Student: The target is an amidohydrolase-related domain-containing protein from unclassified archaea.

Target sequence: MKAFKVRLGYVKASAESPVFNSVYDYAESEGLPVLFHTGDTASSNGDLVLSHPLTLDRLANKREELVMILCHFGSPWFEDVAELIYKHPNVYTDISGLITGGGYAEKFAEWLAKKICEAIYYAGGAEKVIFGTDYPVTTHAETFALVKRLEIDERDKEKILWRNAERVFGL

Starting minibinder: MSEKTSDELFDRAEEVLERLDSVDPEDLLEVIPELKDGDIRLFAIGANSVTKDPDGDEIVVEEEVVAVAFVVS

This is the structural model for those sequences.
């Protein structure tokens, strides 16, 4: 199974840079998703502006056949991702890399689950939200527990856990 | 599907996925095909990570596992 992963804030390039055109052209022609790191950068070398979810709006407009996955729900910019997946048929997000264990993790997980649920309400459903971990950054157990915490119906949890990925990756 | 039946499916899926948490990341592609539980099957999503050469403008592509998906069939 194949995809591309692009980390614009670490590459230090605009989403629309011509340097990526061969990647985008190939991904479109082969039906391969392109995953983009969005949101917080762990290193002082990461560029937050190039990692902000809205940096991908113009690319999504120009390349309507490009399947784009904005990783990490654009954390902490959940609302901005919600708008992008609502606006663009070709834009998805995932829940990877969002939760880690430890003493403060329970309150953080509670806060995170609320933000994700609010985003899902805005977007009109869970059809665009994909299970992922970015393992070993987060574990599969932790990420599954996050989905169980979401106050959404069971069918929406099934979409997040496997149905959306099945559709998007052609499994 | 009843609430109790969905809970059982989720518990089974969780148990299968948790087994990955003890696997070294570089071994995921070899381990994932061996993990299954009846109608639950795992898939590795491999990606070509696109970076730039630190000293140039060339795109460098490196294979990695970026996601694990599962399907209930």
């Amino acid at each position: 199974m194949k995809a591309f992963k692009v980390r614009l804030g670490y590459v230090k390039a605009s989403a629309e840079s011509p340097v990526f055109n061969s990647v985008y052209d190939y991904a479109e022609s082969e039906g391969l998703p392109v995953l983009f790191h969005t949101g917080d950068t762990a290193s002082s070398n990461g560029d937050l502006v190039l990692s902000h979810p809205l940096t991908l709006d113009r690319l999504a407009n120009k390349r309507e056949e490009l399947v784009m996955i904005l990783c990490h729900f654009g954390s902490p910019w959940f609302e901005d991702v919600a708008e992008l997946i609502y606006k663009h048929p070709n834009v998805y997000t995932d829940i990877s890399g969002l939760i880690t264990g430890g003493g403060y993790a329970e309150k953080f997980a509670e806060w995170l689950a609320k933000k994700i649920c609010e985003a899902i309400y805005y977007a009109g459903g869970a059809e665009k939200v994909i299970f992922g971990t970015d393992y070993p950054v987060t574990t599969h157990a932790e990420t599954f527990a996050l989905v169980k915490r979401l106050e959404i119906d069971e069918r929406d949890k099934e979409k997040i856990l496997w149905r959306n990925a099945e559709r998007v990756f052609g499994l | 599907m009843s609430e109790k039946t969905s809970d059982e499916l989720f518990d089974r899926a969780e148990e299968v996925l948790e087994r990955l948490d003890s696997v070294d990341p570089e071994d995921l592609l070899e381990v994932i095909p061996e993990l299954k539980d009846g109608d639950i099957r795992l898939f590795a999503i491999g990606a070509n990570s696109v970076t730039k050469d630190p000293d140039g403008d060339e795109i460098v592509v490196e294979e990695e596992v970026v996601a694990v998906a599962f399907v209930v069939s």

Tutor: All structures and binding effects here are computed predictions, not laboratory measurements.

Student: What does the swap L17W do in the binder's first helix?

Tutor: L17 rests against target F131, H140 and F144. Tryptophan is predicted to weaken binding, so the starting design remains the baseline. It keeps H140 and F144 but loses F131, perhaps being too bulky to settle as leucine does.

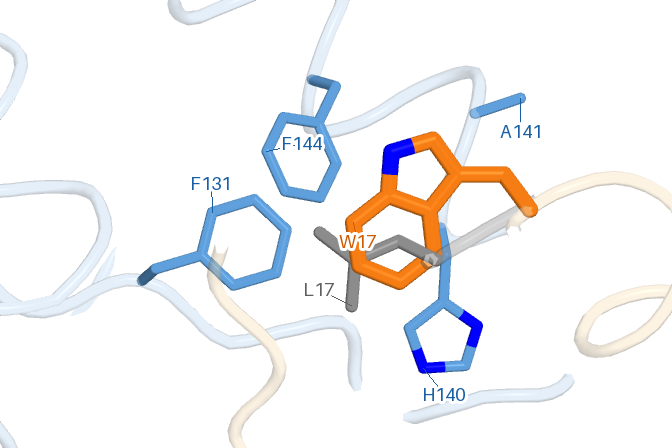
L17W beside target F131, H140, A141 and F144, with the old side chain gray, the new one orange and target residues blue. Only one of the repeated predictions is pictured each time, with dashes for its possible hydrogen bonds; the text counts only contacts that most of the models share.

Student: And E64S, on the second strand?

Tutor: E64 forms a salt bridge with target R7. Predicted binding is essentially unchanged, and the baseline stays. Serine makes no lasting contact, suggesting that the bridge is dispensable.

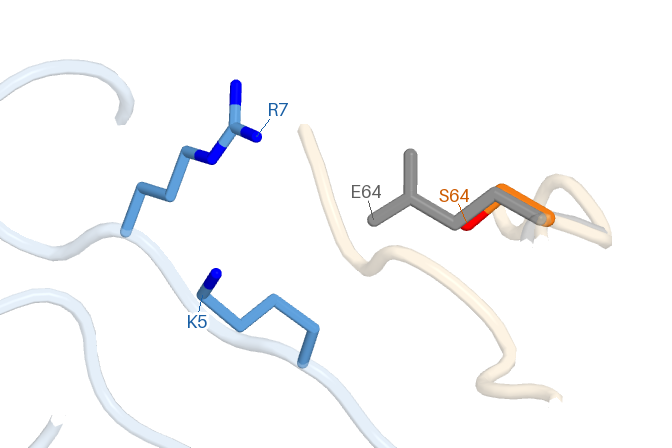
E64S near target K5 and R7.

Student: What about F70Y, further along that strand?

Tutor: F70 touches target L161 and W162. This candidate ranks about level and is set aside. Tyrosine keeps both partners, so its hydroxyl seems to add little.

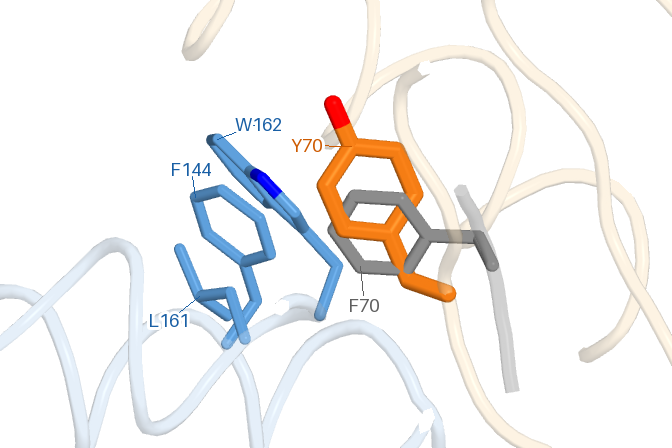
F70Y with target F144, L161 and W162.

Student: How does E14Y fare in the first helix?

Tutor: E14 lies against target F144 and pairs with K148. Expected affinity hardly moves, so glutamate stays. Tyrosine retains F144 without the salt bridge, which may therefore contribute little.

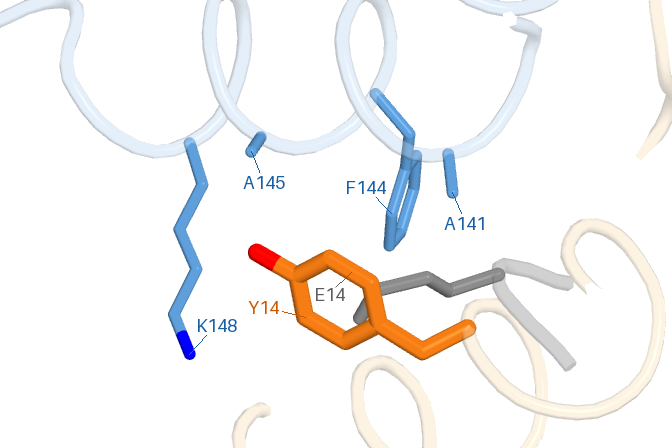
E14Y beside target F144 and K148.

Student: What happens with L20A, in the same helix?

Tutor: L20 contacts target H140, and its backbone hydrogen-bonds to target Y135. The candidate ranks far worse and is dropped. No reliable bound arrangement emerges, so there are no new contacts to read. Possibly leucine's bulk holds this end of the helix in place.

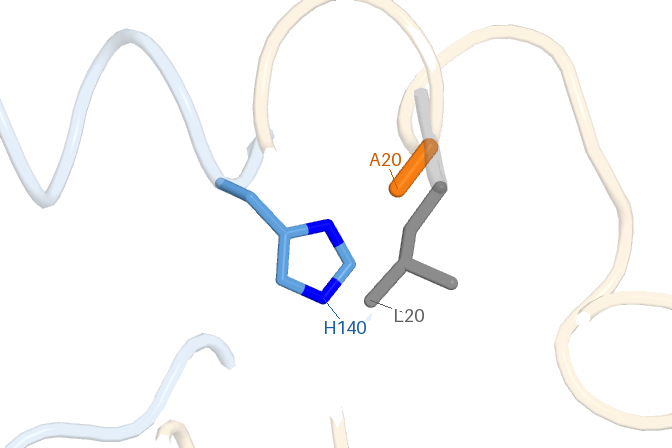
L20A next to target H140.

Student: Suppose the first strand takes G46R+N48L?

Tutor: G46 makes backbone hydrogen bonds with target M1 and A3. Binder N48 does so with target A3 and K5, and also touches F4. The pair is predicted to strengthen binding and becomes the baseline. R46 now pairs its backbone with target K2 and A3, while L48 keeps asparagine's contacts and adds target M1. Binder V66 also reaches target K5. Extra nonpolar contact or a less flexible strand could help, but neither swap can be credited alone.

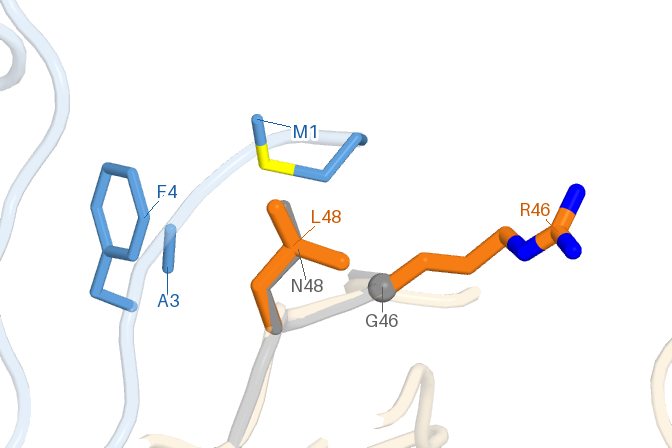
G46R+N48L alongside target M1, A3 and F4.

Student: From there, what does E14A+I59S do?

Tutor: Binder E14 meets target F144 and K148, while I59, on the second strand, touches target V19. Predicted binding is about the same, and neither swap is kept. Alanine retains F144, and serine loses V19. Binder D11 takes over the salt bridge to K148, which may cushion the change.

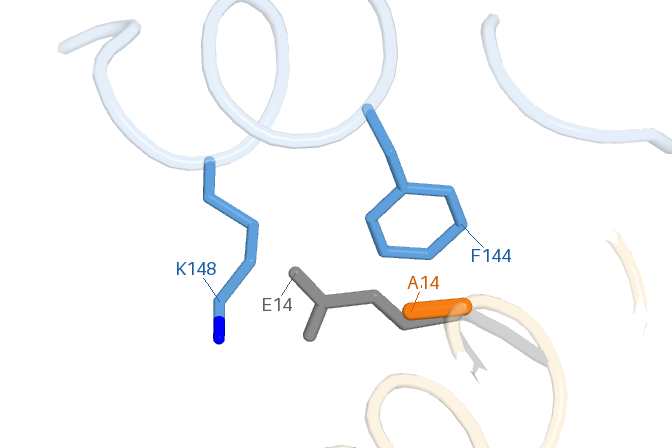
E14A with target F144 and K148.

Student: And P25F, in the second helix?

Tutor: P25 sits against target Y135 and P136. The ranking scarcely shifts, so proline stays. Phenylalanine meets the same residues, and binder V68 gains target H140, apparently without net benefit.

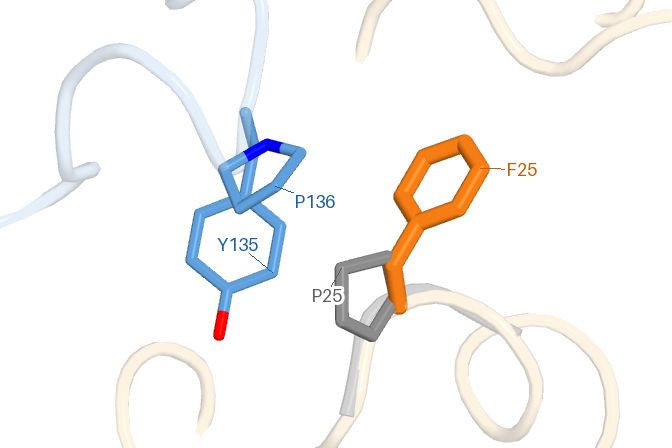
P25F beside target Y135 and P136.

Student: What about nearby L28A?

Tutor: L28 also leans on target Y135. The swap is expected to reduce affinity sharply and is discarded. Alanine has no stable contact, and binder L9, A13 and E18 lose target W162, F144 and A141, respectively. Leucine probably helps seat the binder as a whole.

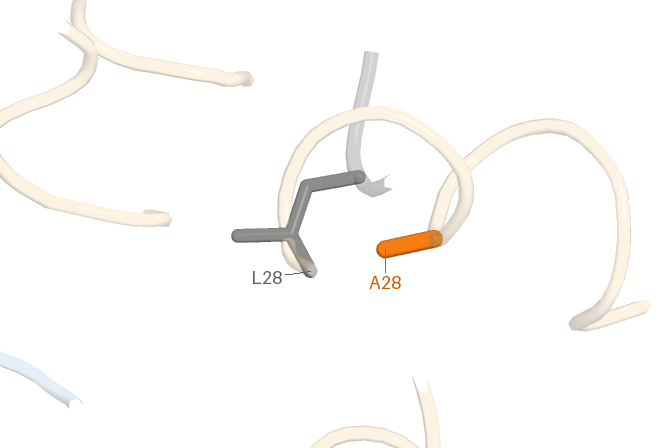
L28A, with the old binder laid onto the new pose and no target residue close enough to draw.

Student: How does S6N+A69F compare?

Tutor: S6, in the first helix, only grazes target E154 and E158. A69, on the second strand, just brushes target A165 and L171. Predicted binding is effectively unchanged, so the baseline holds. N6 hydrogen-bonds to E158, and F69 nestles against target A165, F169 and L171. However, binder F10, I45 and S49 lose target W162, L171 and R7, respectively, so gains and losses may cancel.

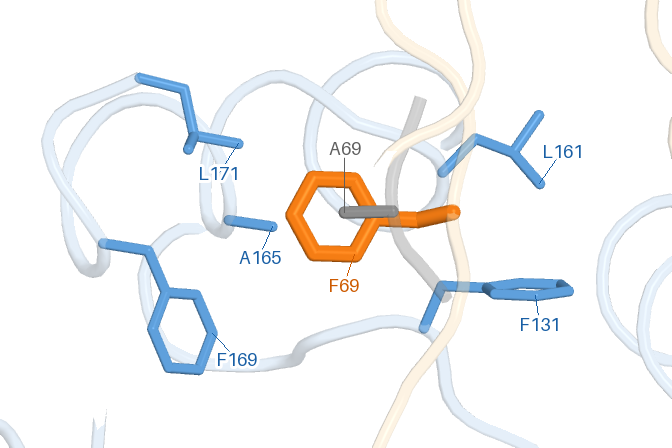
A69F among target F131, L161, A165, F169 and L171.

Student: Back on the second strand, what does E64L do?

Tutor: The baseline still has E64 paired with target R7. Predicted binding is reduced, and glutamate stays. Leucine hardly reaches R7, while binder L9 and F10 lose target W162 and E158, respectively. Serine gave up the bridge harmlessly on the earlier baseline, so the likelier problem is a greasy side chain beside a charged one.

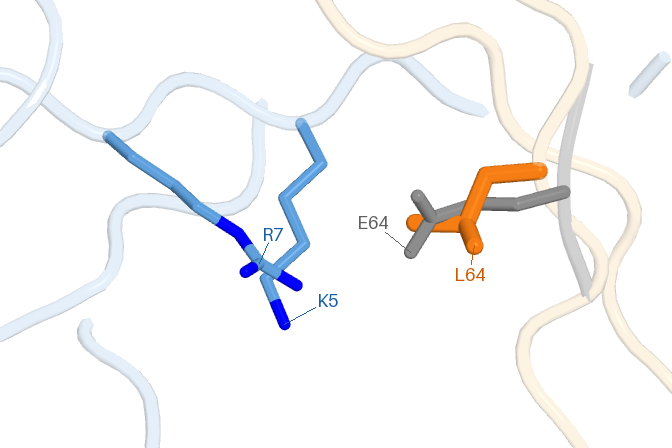
E64L near target K5 and R7.

Student: And V61F, on that same strand?

Tutor: V61 has no consistent contact with the target. This swap is expected to enhance affinity and joins the baseline. Phenylalanine reaches target F4 and V23, plausibly covering a hydrophobic patch that valine is too short to use.

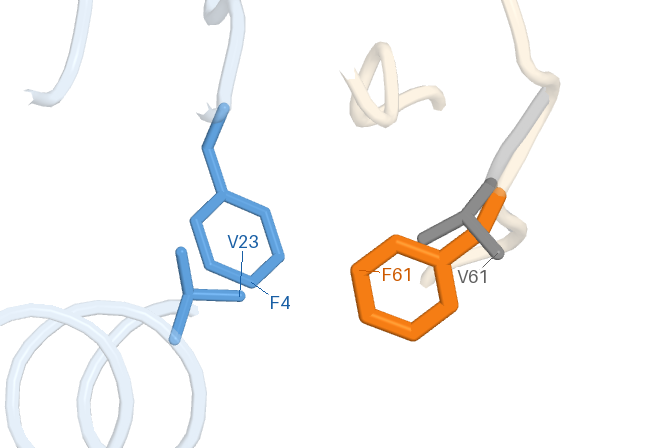
V61F with target F4 and V23.

Student: What comes of I59L, close by?

Tutor: I59 touches target V19. The candidate ranks about the same and is not adopted. Leucine contacts both V19 and target F20. Since serine was also tolerated in a paired swap, this position seems permissive.

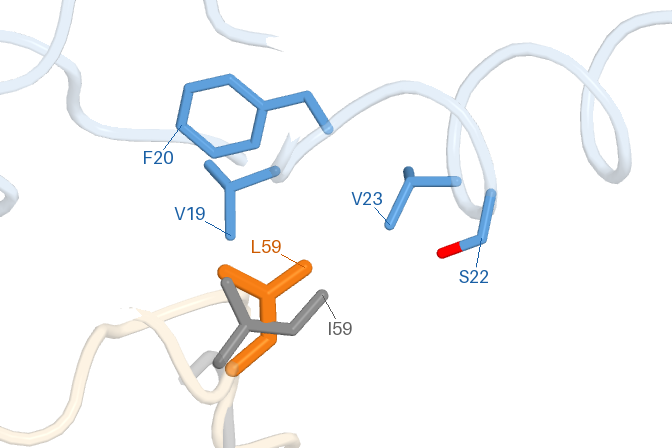
I59L beside target V19, F20, S22 and V23.

Student: How about K52R, on the first strand?

Tutor: K52 lies against target V11. Expected affinity holds steady, and lysine stays. Arginine makes the same contact, as seems reasonable for another long, positive side chain.

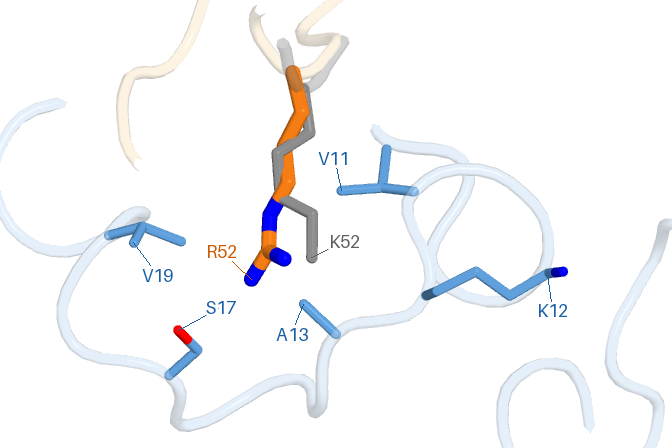
K52R near target V11, K12 and A13.

Student: What does F43Y+I45Y do on that strand?

Tutor: F43 contacts target L171, and I45 contacts target F169 and L171. Together the swaps are predicted to weaken binding greatly, so both are dropped. Y43 keeps L171, whereas Y45 keeps F169 but trades L171 for target A3. Binder L9 and F10 also lose target W162 and K157, respectively. Added hydroxyls or bulk may suit this nonpolar patch poorly, though the two swaps' effects cannot be separated.

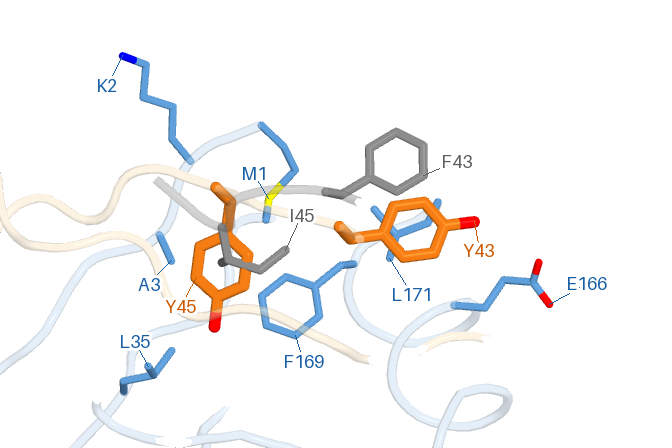
F43Y+I45Y with target A3, F169 and L171.

Student: And F70I, on the second strand?

Tutor: F70 rests on target L161 and W162. Predicted binding is improved, making this the baseline. Isoleucine keeps W162 and exchanges L161 for target F144, while binder F10 gains target E154 and binder F43 gains target K2. With tyrosine neutral earlier, a compact, branched side chain may fit here better than either ring.

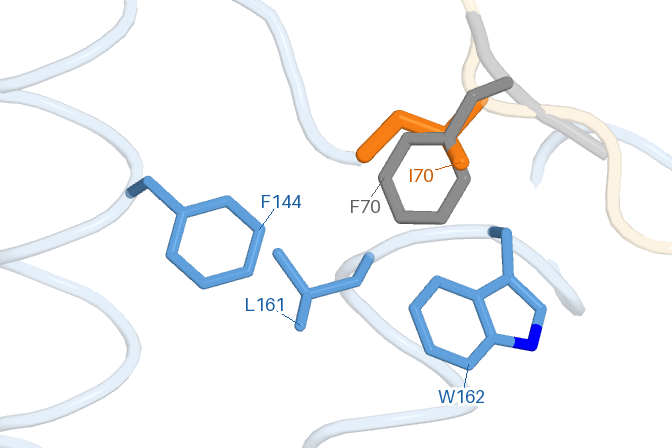
F70I among target F144, L161 and W162.

Student: What about V71K next door?

Tutor: V71 makes only glancing contact with target L171. The candidate ranks worse, so valine stays. Lysine meets target W162, binder L9 loses that residue, and binder F10 shifts its contacts. The long, charged side chain may disturb how the first helix sits.

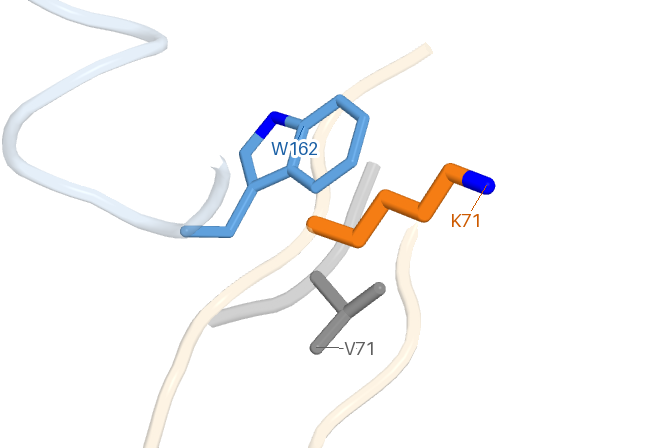
V71K near target W162, with the old binder laid onto the new pose.

Student: Which design comes out best overall?

Tutor: The one carrying G46R+N48L+V61F+F70I, which ranks far better than the start and has a confidently predicted interface.

Final sequence: MSEKTSDELFDRAEEVLERLDSVDPEDLLEVIPELKDGDIRLFAIRALSVTKDPDGDEIVFEEEVVAVAIVVS

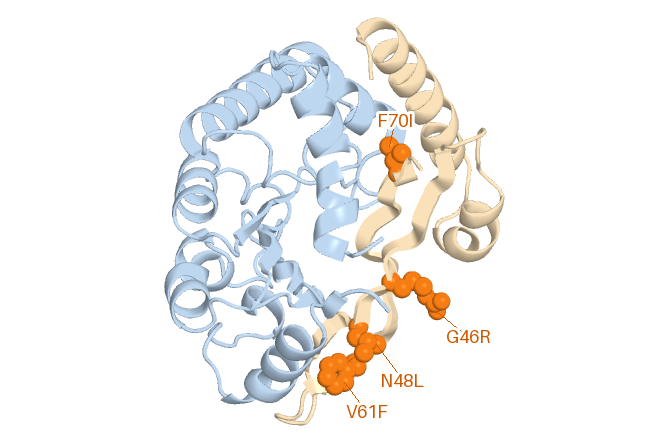
The whole final complex, with the target pale blue, the binder pale orange and side chains that differ from the start as orange spheres.

Student: So what does this target want from a binder?

Tutor: The predictions favor a binder strand that pairs its backbone with target K2, A3 and K5, flanked by well-fitted hydrophobic side chains. On the binder, that means R46 and L48 taken together, phenylalanine at 61 reaching target F4 and V23, and isoleucine at 70 against target F144 and W162. In the helices, they favor leucines at 17, 20 and 28, around target F131, Y135, H140 and F144. Binder F43 and I45 are best kept nonpolar beside target F169 and L171.

They disfavor trimming binder L20 or L28 to alanine, tryptophan at 17, tyrosines at both 43 and 45, leucine at 64 and lysine at 71. The salt bridges from binder E14 and E64 each look dispensable, and extra contacts alone do not ensure better predicted binding.